Designing an antibody Fv against a dynein light chain

The target, a dynein light chain from Papaver nudicaule: MNISATGTTATKATKIRRMPSLEEAMKLATLADDLNVTVRSASMHVAMQQKAFLIARNLLAVDKSNKIVKPTPTQIALAIKKEFDASYGPAWHCIVGKSFGSFVTHSPGGFLYFSIDNLSLLLFKTEVQPVIQ

The starting Fv: VH: EVQLVQSGAEVKKPGESLKISCQAFGYSSGFQPIEWIRQMPGQGLEWIGLIVIMYSQSNYNENFKGQATLSADKSSSTAYLQWSSLKASDTAMYFCARVLRRALRGTPQSYWGQGTMVTVSS VL: DVVMTQTPLSLPVTPGEPASISCTSGQSVLDSDGDTYLHWYLQKPGQSPKLLIYKVSNRASGVPDRFSGSGSGTDFTLKISRVEAEDVGVYFCSQLSLLQQTFGQGTKLEIK

Structure prediction before any mutation:
Amino acid sequence: MNISATGTTATKATKIRRMPSLEEAMKLATLADDLNVTVRSASMHVAMQQKAFLIARNLLAVDKSNKIVKPTPTQIALAIKKEFDASYGPAWHCIVGKSFGSFVTHSPGGFLYFSIDNLSLLLFKTEVQPVIQ
Amino acid sequence: EVQLVQSGAEVKKPGESLKISCQAFGYSSGFQPIEWIRQMPGQGLEWIGLIVIMYSQSNYNENFKGQATLSADKSSSTAYLQWSSLKASDTAMYFCARVLRRALRGTPQSYWGQGTMVTVSS
Amino acid sequence: DVVMTQTPLSLPVTPGEPASISCTSGQSVLDSDGDTYLHWYLQKPGQSPKLLIYKVSNRASGVPDRFSGSGSGTDFTLKISRVEAEDVGVYFCSQLSLLQQTFGQGTKLEIK
């Protein structure tokens, strides 16, 4: 691919990156393995995928010293969406469940479909604005 | 569970090329690296290289650069090993494998294909 | 490039006796993350290799406790406290870096 060296002003987080280096791909695969993550489909920078995996694993963690009620799929989706909005700008959407069908339109570089344990997560970005009331 | 299924045995003549396949079954099969390893008759294991199917990114043992080529078909979760200009000394069992590179929660596993015997003789 | 050297290459053992296999590297195989990705495999006749010990000293699922691994830095050892007939095969050590893998030459364990 011939990439234009001029005019590449990256917007935050939404710019499509080149394919990962082998080192980046291997580190992501290692992290996914450590966290029991299965990637089903992705169009997202490696660092952002890593962040999604870590957030999901942290939300599912149970501390032996606490009697923490396990979060619902909706609570997980909200937490991830909010963290991604804050880190990469709006508008992120997240769907969490054991089984679902989906078909979505997303911004370039803003799509990740993965599972962790037996839970599936669909995380994607669109270029929309909130409705002002 | 991961399962790796390799193409069948081949008989080749010196100078011919080789292309053998390894189809991966199970989640994450295209995302995790697939290793290629060969074993000449009565001898040890030689690492040829690895490939990450999802990105078609590979790395090679320096001893096999120029001879071995790794490629992948993402839609079928299949890795390929190609070997140019075979010699009799390339007669070996060729394995694909998904090896343990980091321990998971619980007991880790490694998965090896059944092997593809390649015989190069005149 | 890391070279792994196994000794002995041939190991005849009387059933019930202990066995010890050494794997040494030319340079430290401690990873930057603080772990050592050194594994041991057993390849029984006619089979693909199977994981026996991972990360130096951890037994893989289903591996009897008569197998143990130890070592650090450049020197690693696989021990079998009492060899049984089913232990016959070729033992390989393997070292992994992020992007590469290296095998020892293999140790063929046989019953006398």
């Amino acid at each position: 691919m011939n990439i234009s060296a001029t005019g590449t002003t990256a917007t935050k987080a939404t710019k499509i990156r080149r394919m990962p280096s082998l080192e980046e791909a291997m580190k992501l695969a290692t992290l996914a393995d450590d966290l029991n993550v299965t990637v089903r489909s992705a169009s997202m920078h490696v660092a952002m995928q890593q962040k999604a995996f870590l957030i999901a694993r942290n939300l599912l963690a149970v501390d032996k010293s606490n009697k923490i009620v396990k979060p619902t799929p909706t609570q997980i989706a909200l937490a991830i969406k909010k963290e991604f909005d804050a880190s990469y700008g709006p508008a992120w959407h997240c769907i969490v469940g054991k089984s679902f069908g989906s078909f979505v339109t997303h911004s370039p570089g803003g799509f990740l479909y993965f599972s962790i344990d037996n839970l599936s997560l669909l995380l994607f970005k669109t270029e929309v604005q909130p409705v002002i009331q | 569970e991961v399962q790796l299924v390799q193409s069948g045995a081949e008989v080749k003549k010196p100078g011919e090329s080789l292309k053998i396949s390894c189809q991966a079954f199970g989640y994450s099969s295209g995302f995790q690296p697939i290793e290629w390893i060969r074993q000449m008759p009565g001898q040890g294991l030689e690492w040829i290289g690895l490939i990450v199917i999802m990105y078609s990114q590979s790395n090679y043992n320096e001893n096999f650069k120029g001879q071995a080529t790794l490629s992948a078909d993402k839609s079928s979760s299949t890795a390929y090993l190609q070997w140019s200009s075979l010699k009799a000394s390339d007669t070996a069992m060729y394995f694909c494998a998904r090896v343990l590179r980091r321990a998971l929660r619980g007991t880790p596993q490694s998965y090896w294909g059944q092997g593809t015997m390649v015989t190069v003789s005149s | 490039d890391v070279v792994m050297t196994q000794t002995p290459l041939s190991l005849p053992v009387t059933p019930g006796e202990p066995a010890s296999i050494s794997c040494t590297s030319g340079q430290s195989v401690l990873d930057s993350d603080g772990d050592t990705y050194l594994h041991w495999y057993l390849q029984k006749p006619g089979q693909s290799p199977k994981l026996l010990i991972y990360k130096v000293s951890n037994r893989a699922s289903g591996v009897p406790d008569r197998f143990s691994g130890s070592g650090s830095g450049t020197d690693f050892t696989l021990k079998i406290s009492r060899v049984e007939a089913e232990d016959v095969g070729v033992y390989f050590c393997s070292q992994l870096s992020l992007l590469q893998q290296t095998f020892g030459q293999g140790t063929k364990l046989e019953i006398k």

The target site spans a loop (M19 to S21), a helical stretch (L22 to L35), a strand (V37 to A42) and the helical residue Q49. Binder residues carry VH or VL and are numbered sequentially along each chain; all others are the target's. Nothing was tested at the bench, so structures and binding effects alike are computed. Each trial edits the parent, the best design so far.

Trial 1. VH F31 rests on L28, A29 and V39, while VH R105 lies near the like-charged R57. What do VH F31I and VH R105L do?

Prediction: The pair is predicted to strengthen binding and becomes the parent. VH I31 keeps L28 and V39, and VH L105 meets N36. Relief of charge repulsion may help, as may a compact fit on the hydrophobic patch, but the effects cannot be separated.

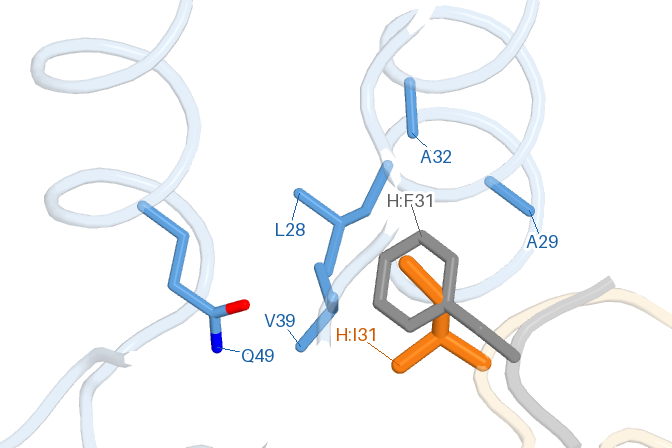
VH F31I near L28, A29 and V39, with the old side chain gray, the new one orange and target residues blue. Each close-up shows one of several predicted models, with close polar atoms joined by dashes; only those that persist from model to model count as bonds in the text.

Trial 2. VH Q32 hydrogen-bonds to D33 and the A29 backbone, VH L50 touches M26, and VL L99 covers L22 and M26. What follows from VH Q32K, VH L50W and VL L99V?

Prediction: Modelled binding weakens sharply, and the Fv cannot be placed reliably. Lost hydrogen bonds or a poor fit around M26 could be responsible.

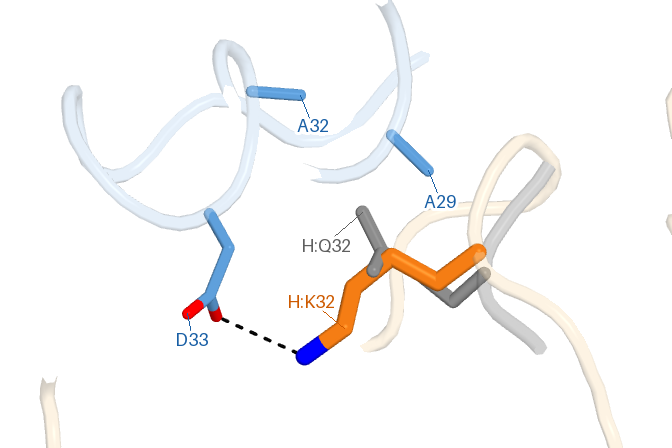
VH Q32K beside A29, A32 and D33.

Trial 3. VH S28 has no stable contact, VH R102 lies against T30 and D34, and VL L99 against L22 and M26. How do VH S28T, VH R102W and VL L99I fare?

Prediction: They are predicted to weaken binding greatly. The Fv shifts, with VH W102 on E23, M26 and K27, VH T28 bonding to D33 and T38, and VL I99 keeping only L22. The new contacts apparently fail to make up for the original arrangement, including the bond from VH Q32 to A29.

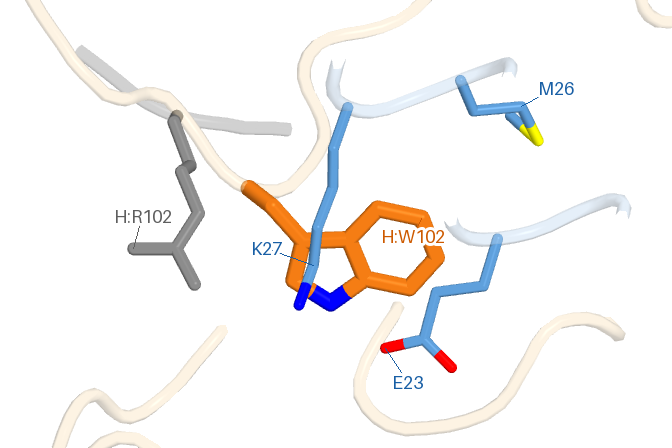
VH R102W with E23, M26 and K27, in an overlay of parent and variant.

Trial 4. VH L50 touches M26, VH N59 touches L22, and VH Y55 sits among M19, P20, A25 and V46. What happens with VH L50S, VH Y55L and VH N59T?

Prediction: Binding is expected to weaken severely, and no dependable pose emerges. Shrinking these side chains together probably strips too much cover from a largely nonpolar surface.

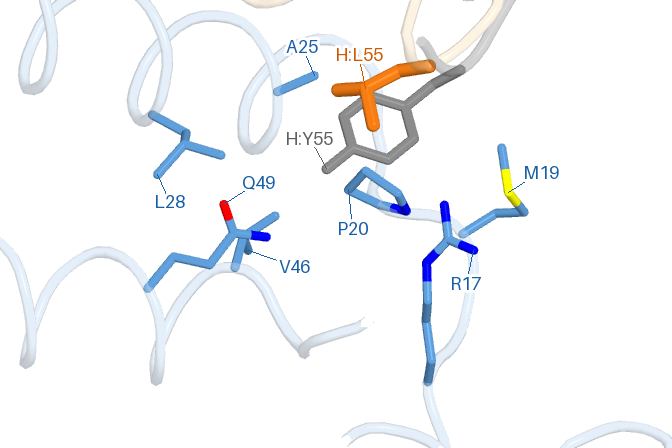
VH Y55L overlaid on the parent's pose, near M19, P20, A25 and V46.

Trial 5. VH I31 contacts L28 and V39, and VH Q32 bonds to D33 and the A29 backbone. What is the effect of VH I31V and VH Q32H?

Prediction: These edits are predicted to weaken binding. VH V31 no longer reaches L28, and VH H32 keeps the D33 bond but loses the one to A29. Either loss could matter.

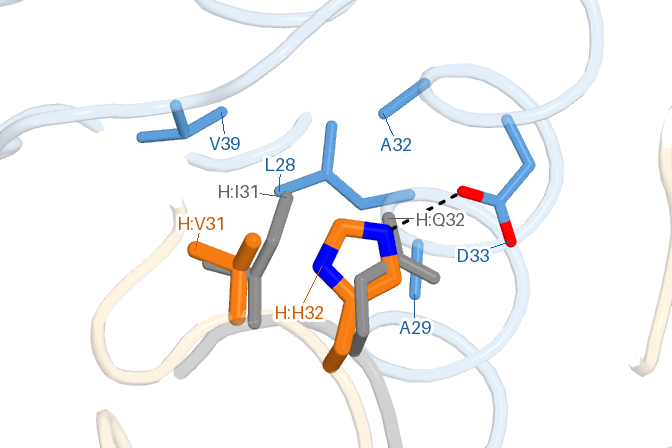
VH I31V and VH Q32H with L28, A29, D33 and V39.

Trial 6. VH L105 leans on N36, and VL L99 on L22 and M26. How does the complex respond to VH L105D and VL L99R?

Prediction: Computed binding weakens. VL R99 forms a salt bridge with E23 but gives up both hydrophobic partners, and VH D105 only grazes N36. An exposed ion pair may be poor compensation for nonpolar packing.

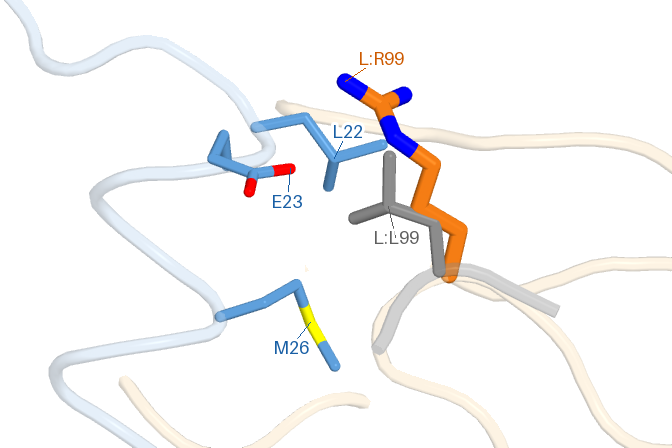
VL L99R beside L22, E23 and M26.

Trial 7. VH Y55 contacts M19, P20, A25 and V46, and VH L105 contacts N36. What comes of VH Y55F and VH L105R?

Prediction: The model predicts weaker binding. VH F55 trades M19 for L28, while VH R105 bonds to the D34 backbone but again lies near R57. Renewed repulsion would agree with trial 1, though the missing tyrosine hydroxyl may also count.

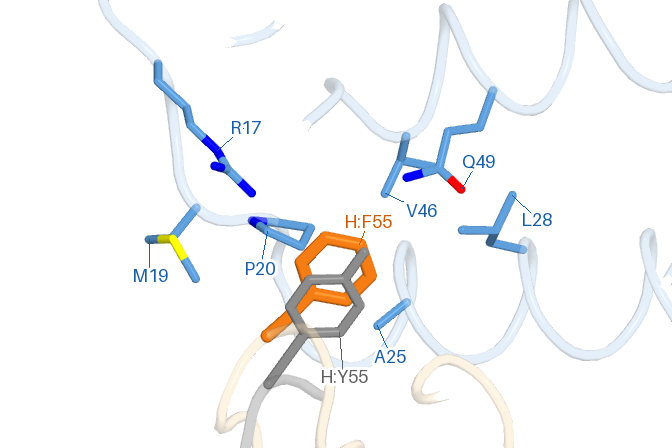
VH Y55F among M19, P20, A25, L28 and V46.

Trial 8. VH I31 meets L28 and V39, VL Y37 has no lasting contact, and VL L98 lies along E23, M26 and K27. What do VH I31V, VL Y37W and VL L98K bring?

Prediction: Together they are predicted to weaken binding markedly. VH V31 swaps L28 for A29, neither VL W37 nor VL K98 holds the target, and VL L99 loses L22. The loosened VL grip on the helix is a plausible cause.

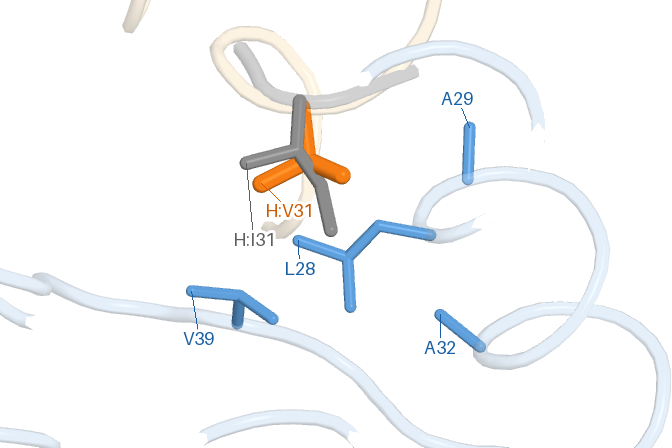
VH I31V near L28, A29 and V39.

Trial 9. VH M54 just brushes A42, VH Q57 touches L22 and bonds to the P20 backbone, and VH A103 has no regular partner. What results from VH M54F, VH Q57L and VH A103P?

Prediction: Modelled binding strengthens, making this the parent. VH F54 settles on A42, VH L57 covers P20 and L22, and VH P103 skims D33 and D34. VH S29 also gains a backbone bond with V39. Better nonpolar packing may outweigh the lost bond to P20.

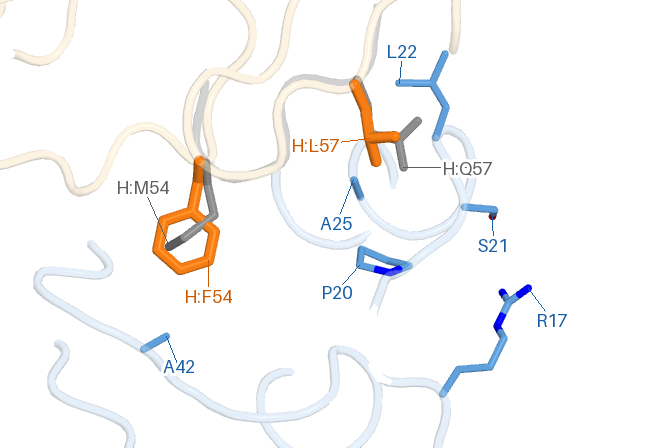
VH Q57L and VH M54F with P20, L22 and A42.

Trial 10. VH S29 bonds to V39 and touches R40, VH R98 forms a salt bridge with D33, and VH R102 touches T30. How do VH S29W, VH R98N and VH R102H compare?

Prediction: They are expected to weaken binding. VH H102 reaches T30 and D34, but VH W29 and VH N98 disengage, and VH Q32 loses its D33 bond. Fewer polar links to D33 and the strand are the likely cost.

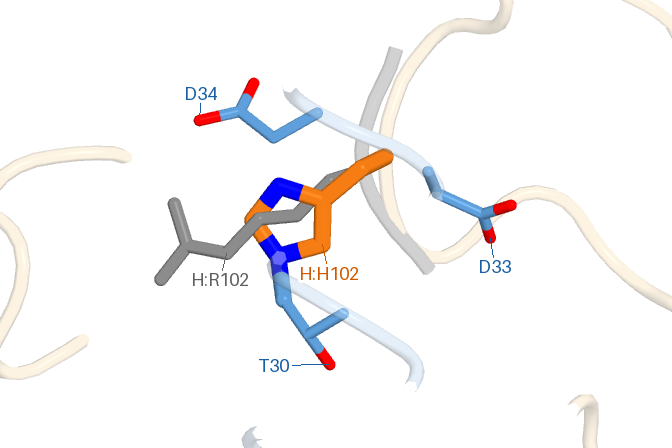
VH R102H beside T30, D33 and D34.

Trial 11. VH L57 covers P20 and L22, and VH R101 rests on M26. What changes with VH L57A and VH R101K?

Prediction: Predicted binding weakens. VH A57 keeps only L22, and VH K101 leaves M26 to brush T30 and D33. A new salt bridge from VH R102 to D34 seemingly cannot offset the reduced packing.

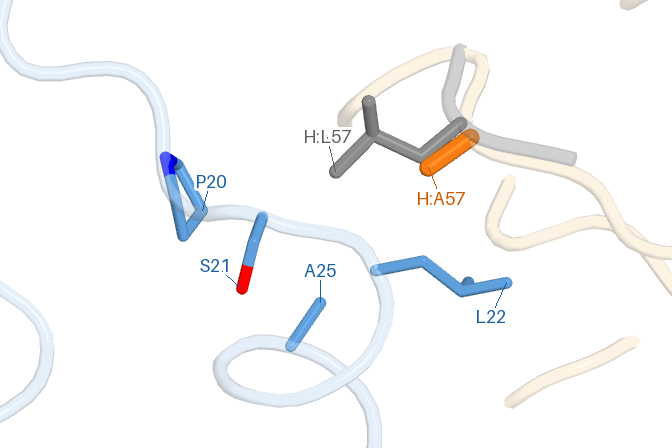
VH L57A near P20 and L22.

Trial 12. VH I53, VH L100 and VH P108 all lack stable target contacts. What is the result of VH I53T, VH L100I and VH P108I?

Prediction: The set is predicted to strengthen binding and is carried forward as the parent. VH I100 fits against A29, T30 and D33, while VH T53 and VH I108 stay off the target. VH S28 gains a backbone bond to T38 as VH S29 loses contacts on the strand. Closer helix packing may explain the gain, though the other edits could act through loop shape.

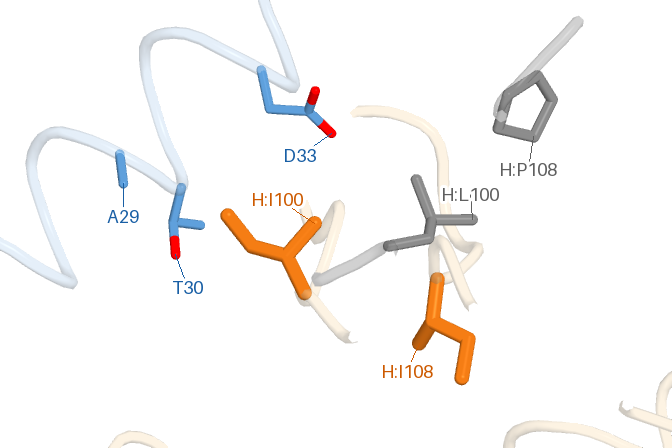
VH L100I and VH P108I, shown with A29, T30 and D33.

Trial 13. VH R101 now grazes T30, VH L104 touches D34 and L35 and bonds to D34 through its backbone, and VL L99 covers L22 and M26. What do VH R101S, VH L104P and VL L99I do?

Prediction: Binding weakens in the model. VH S101 only skims D33 and D34, and VL I99 loses M26, as in trial 3. VH P104 leaves the target, perhaps because proline has no backbone NH to donate and constrains the loop.

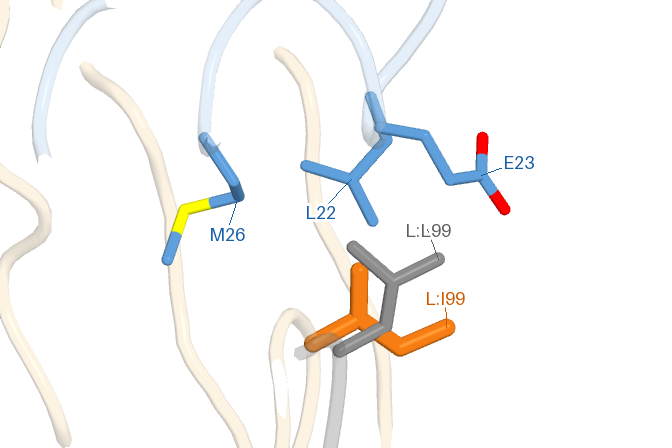
VL L99I beside L22, E23 and M26.

Trial 14. VH P33 sits on M26 and A29, while VL D35 and VL Q101 have no consistent contact. What follows from VH P33V, VL D35N and VL Q101Y?

Prediction: Computed binding is essentially unchanged, and the parent stays. VH V33 keeps M26, and both edited VL residues remain off the target. VL L99 loses M26 here too, which suggests that this contact is not decisive alone.

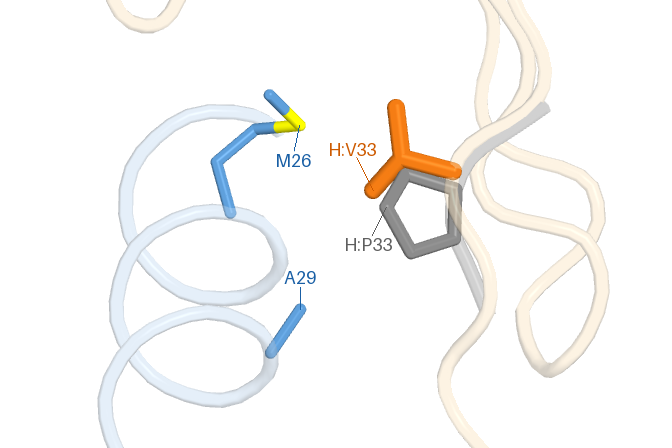
VH P33V with M26 and A29.

Trial 15. VH S29 lightly touches A32, V37 and T38, VH R101 grazes T30, and VH Y55 lies on P20 and A25 while bonding to Q49. How do VH S29K, VH Y55I and VH R101S fare?

Prediction: They are predicted to weaken binding drastically, leaving no trustworthy pose. As in trial 4, the ring at VH position 55 is gone, which suggests that it anchors the Fv, although both trials include other edits.

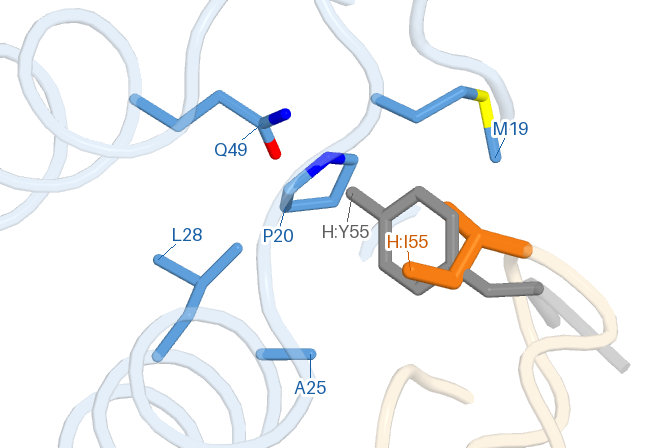
VH Y55I near P20, A25 and Q49.

The best design comes from trial 12 and carries VH F31I, I53T, M54F, Q57L, L100I, A103P, R105L and P108I. It is predicted to bind far more strongly than the start, with a confidently modelled interface.

Its sequence: VH: EVQLVQSGAEVKKPGESLKISCQAFGYSSGIQPIEWIRQMPGQGLEWIGLIVTFYSLSNYNENFKGQATLSADKSSSTAYLQWSSLKASDTAMYFCARVIRRPLLGTIQSYWGQGTMVTVSS VL: DVVMTQTPLSLPVTPGEPASISCTSGQSVLDSDGDTYLHWYLQKPGQSPKLLIYKVSNRASGVPDRFSGSGSGTDFTLKISRVEAEDVGVYFCSQLSLLQQTFGQGTKLEIK

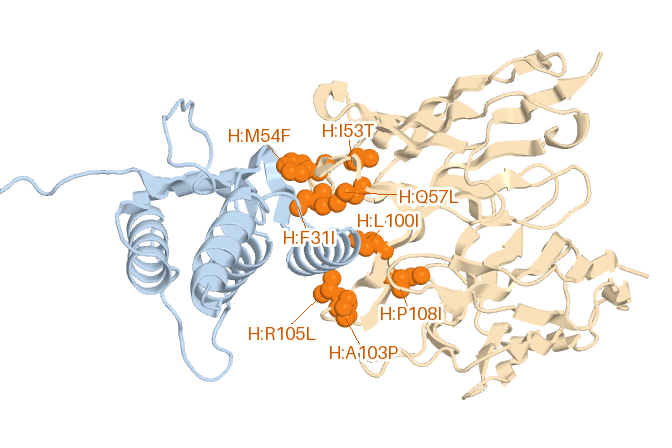
The final complex, with the target pale blue, the binder pale orange and side chains that differ from the start as orange spheres.

What does this target want from a binder? The predictions favor broad nonpolar cover, although no edit was tried alone. VH L57, VL L98 and VL L99 shield the stretch around P20, L22 and M26, and isoleucines at VH positions 31 and 100 fit around L28, A29 and T30. Aromatic rings suit the flanks, with VH F54 on V39, S41 and A42, and VH Y55 on P20 and A25, its hydroxyl available to Q49. The acidic end of the helix favors VH R98 and VH R102 paired with D33, plus backbone bonds from VH L104 and VH L105 to D34.

The predictions argue against charges replacing the VL leucines, smaller side chains at VH positions 31 and 57, losing the ring of VH Y55, proline at VH position 104, and a charged residue at VH position 105, particularly arginine near the target's R57.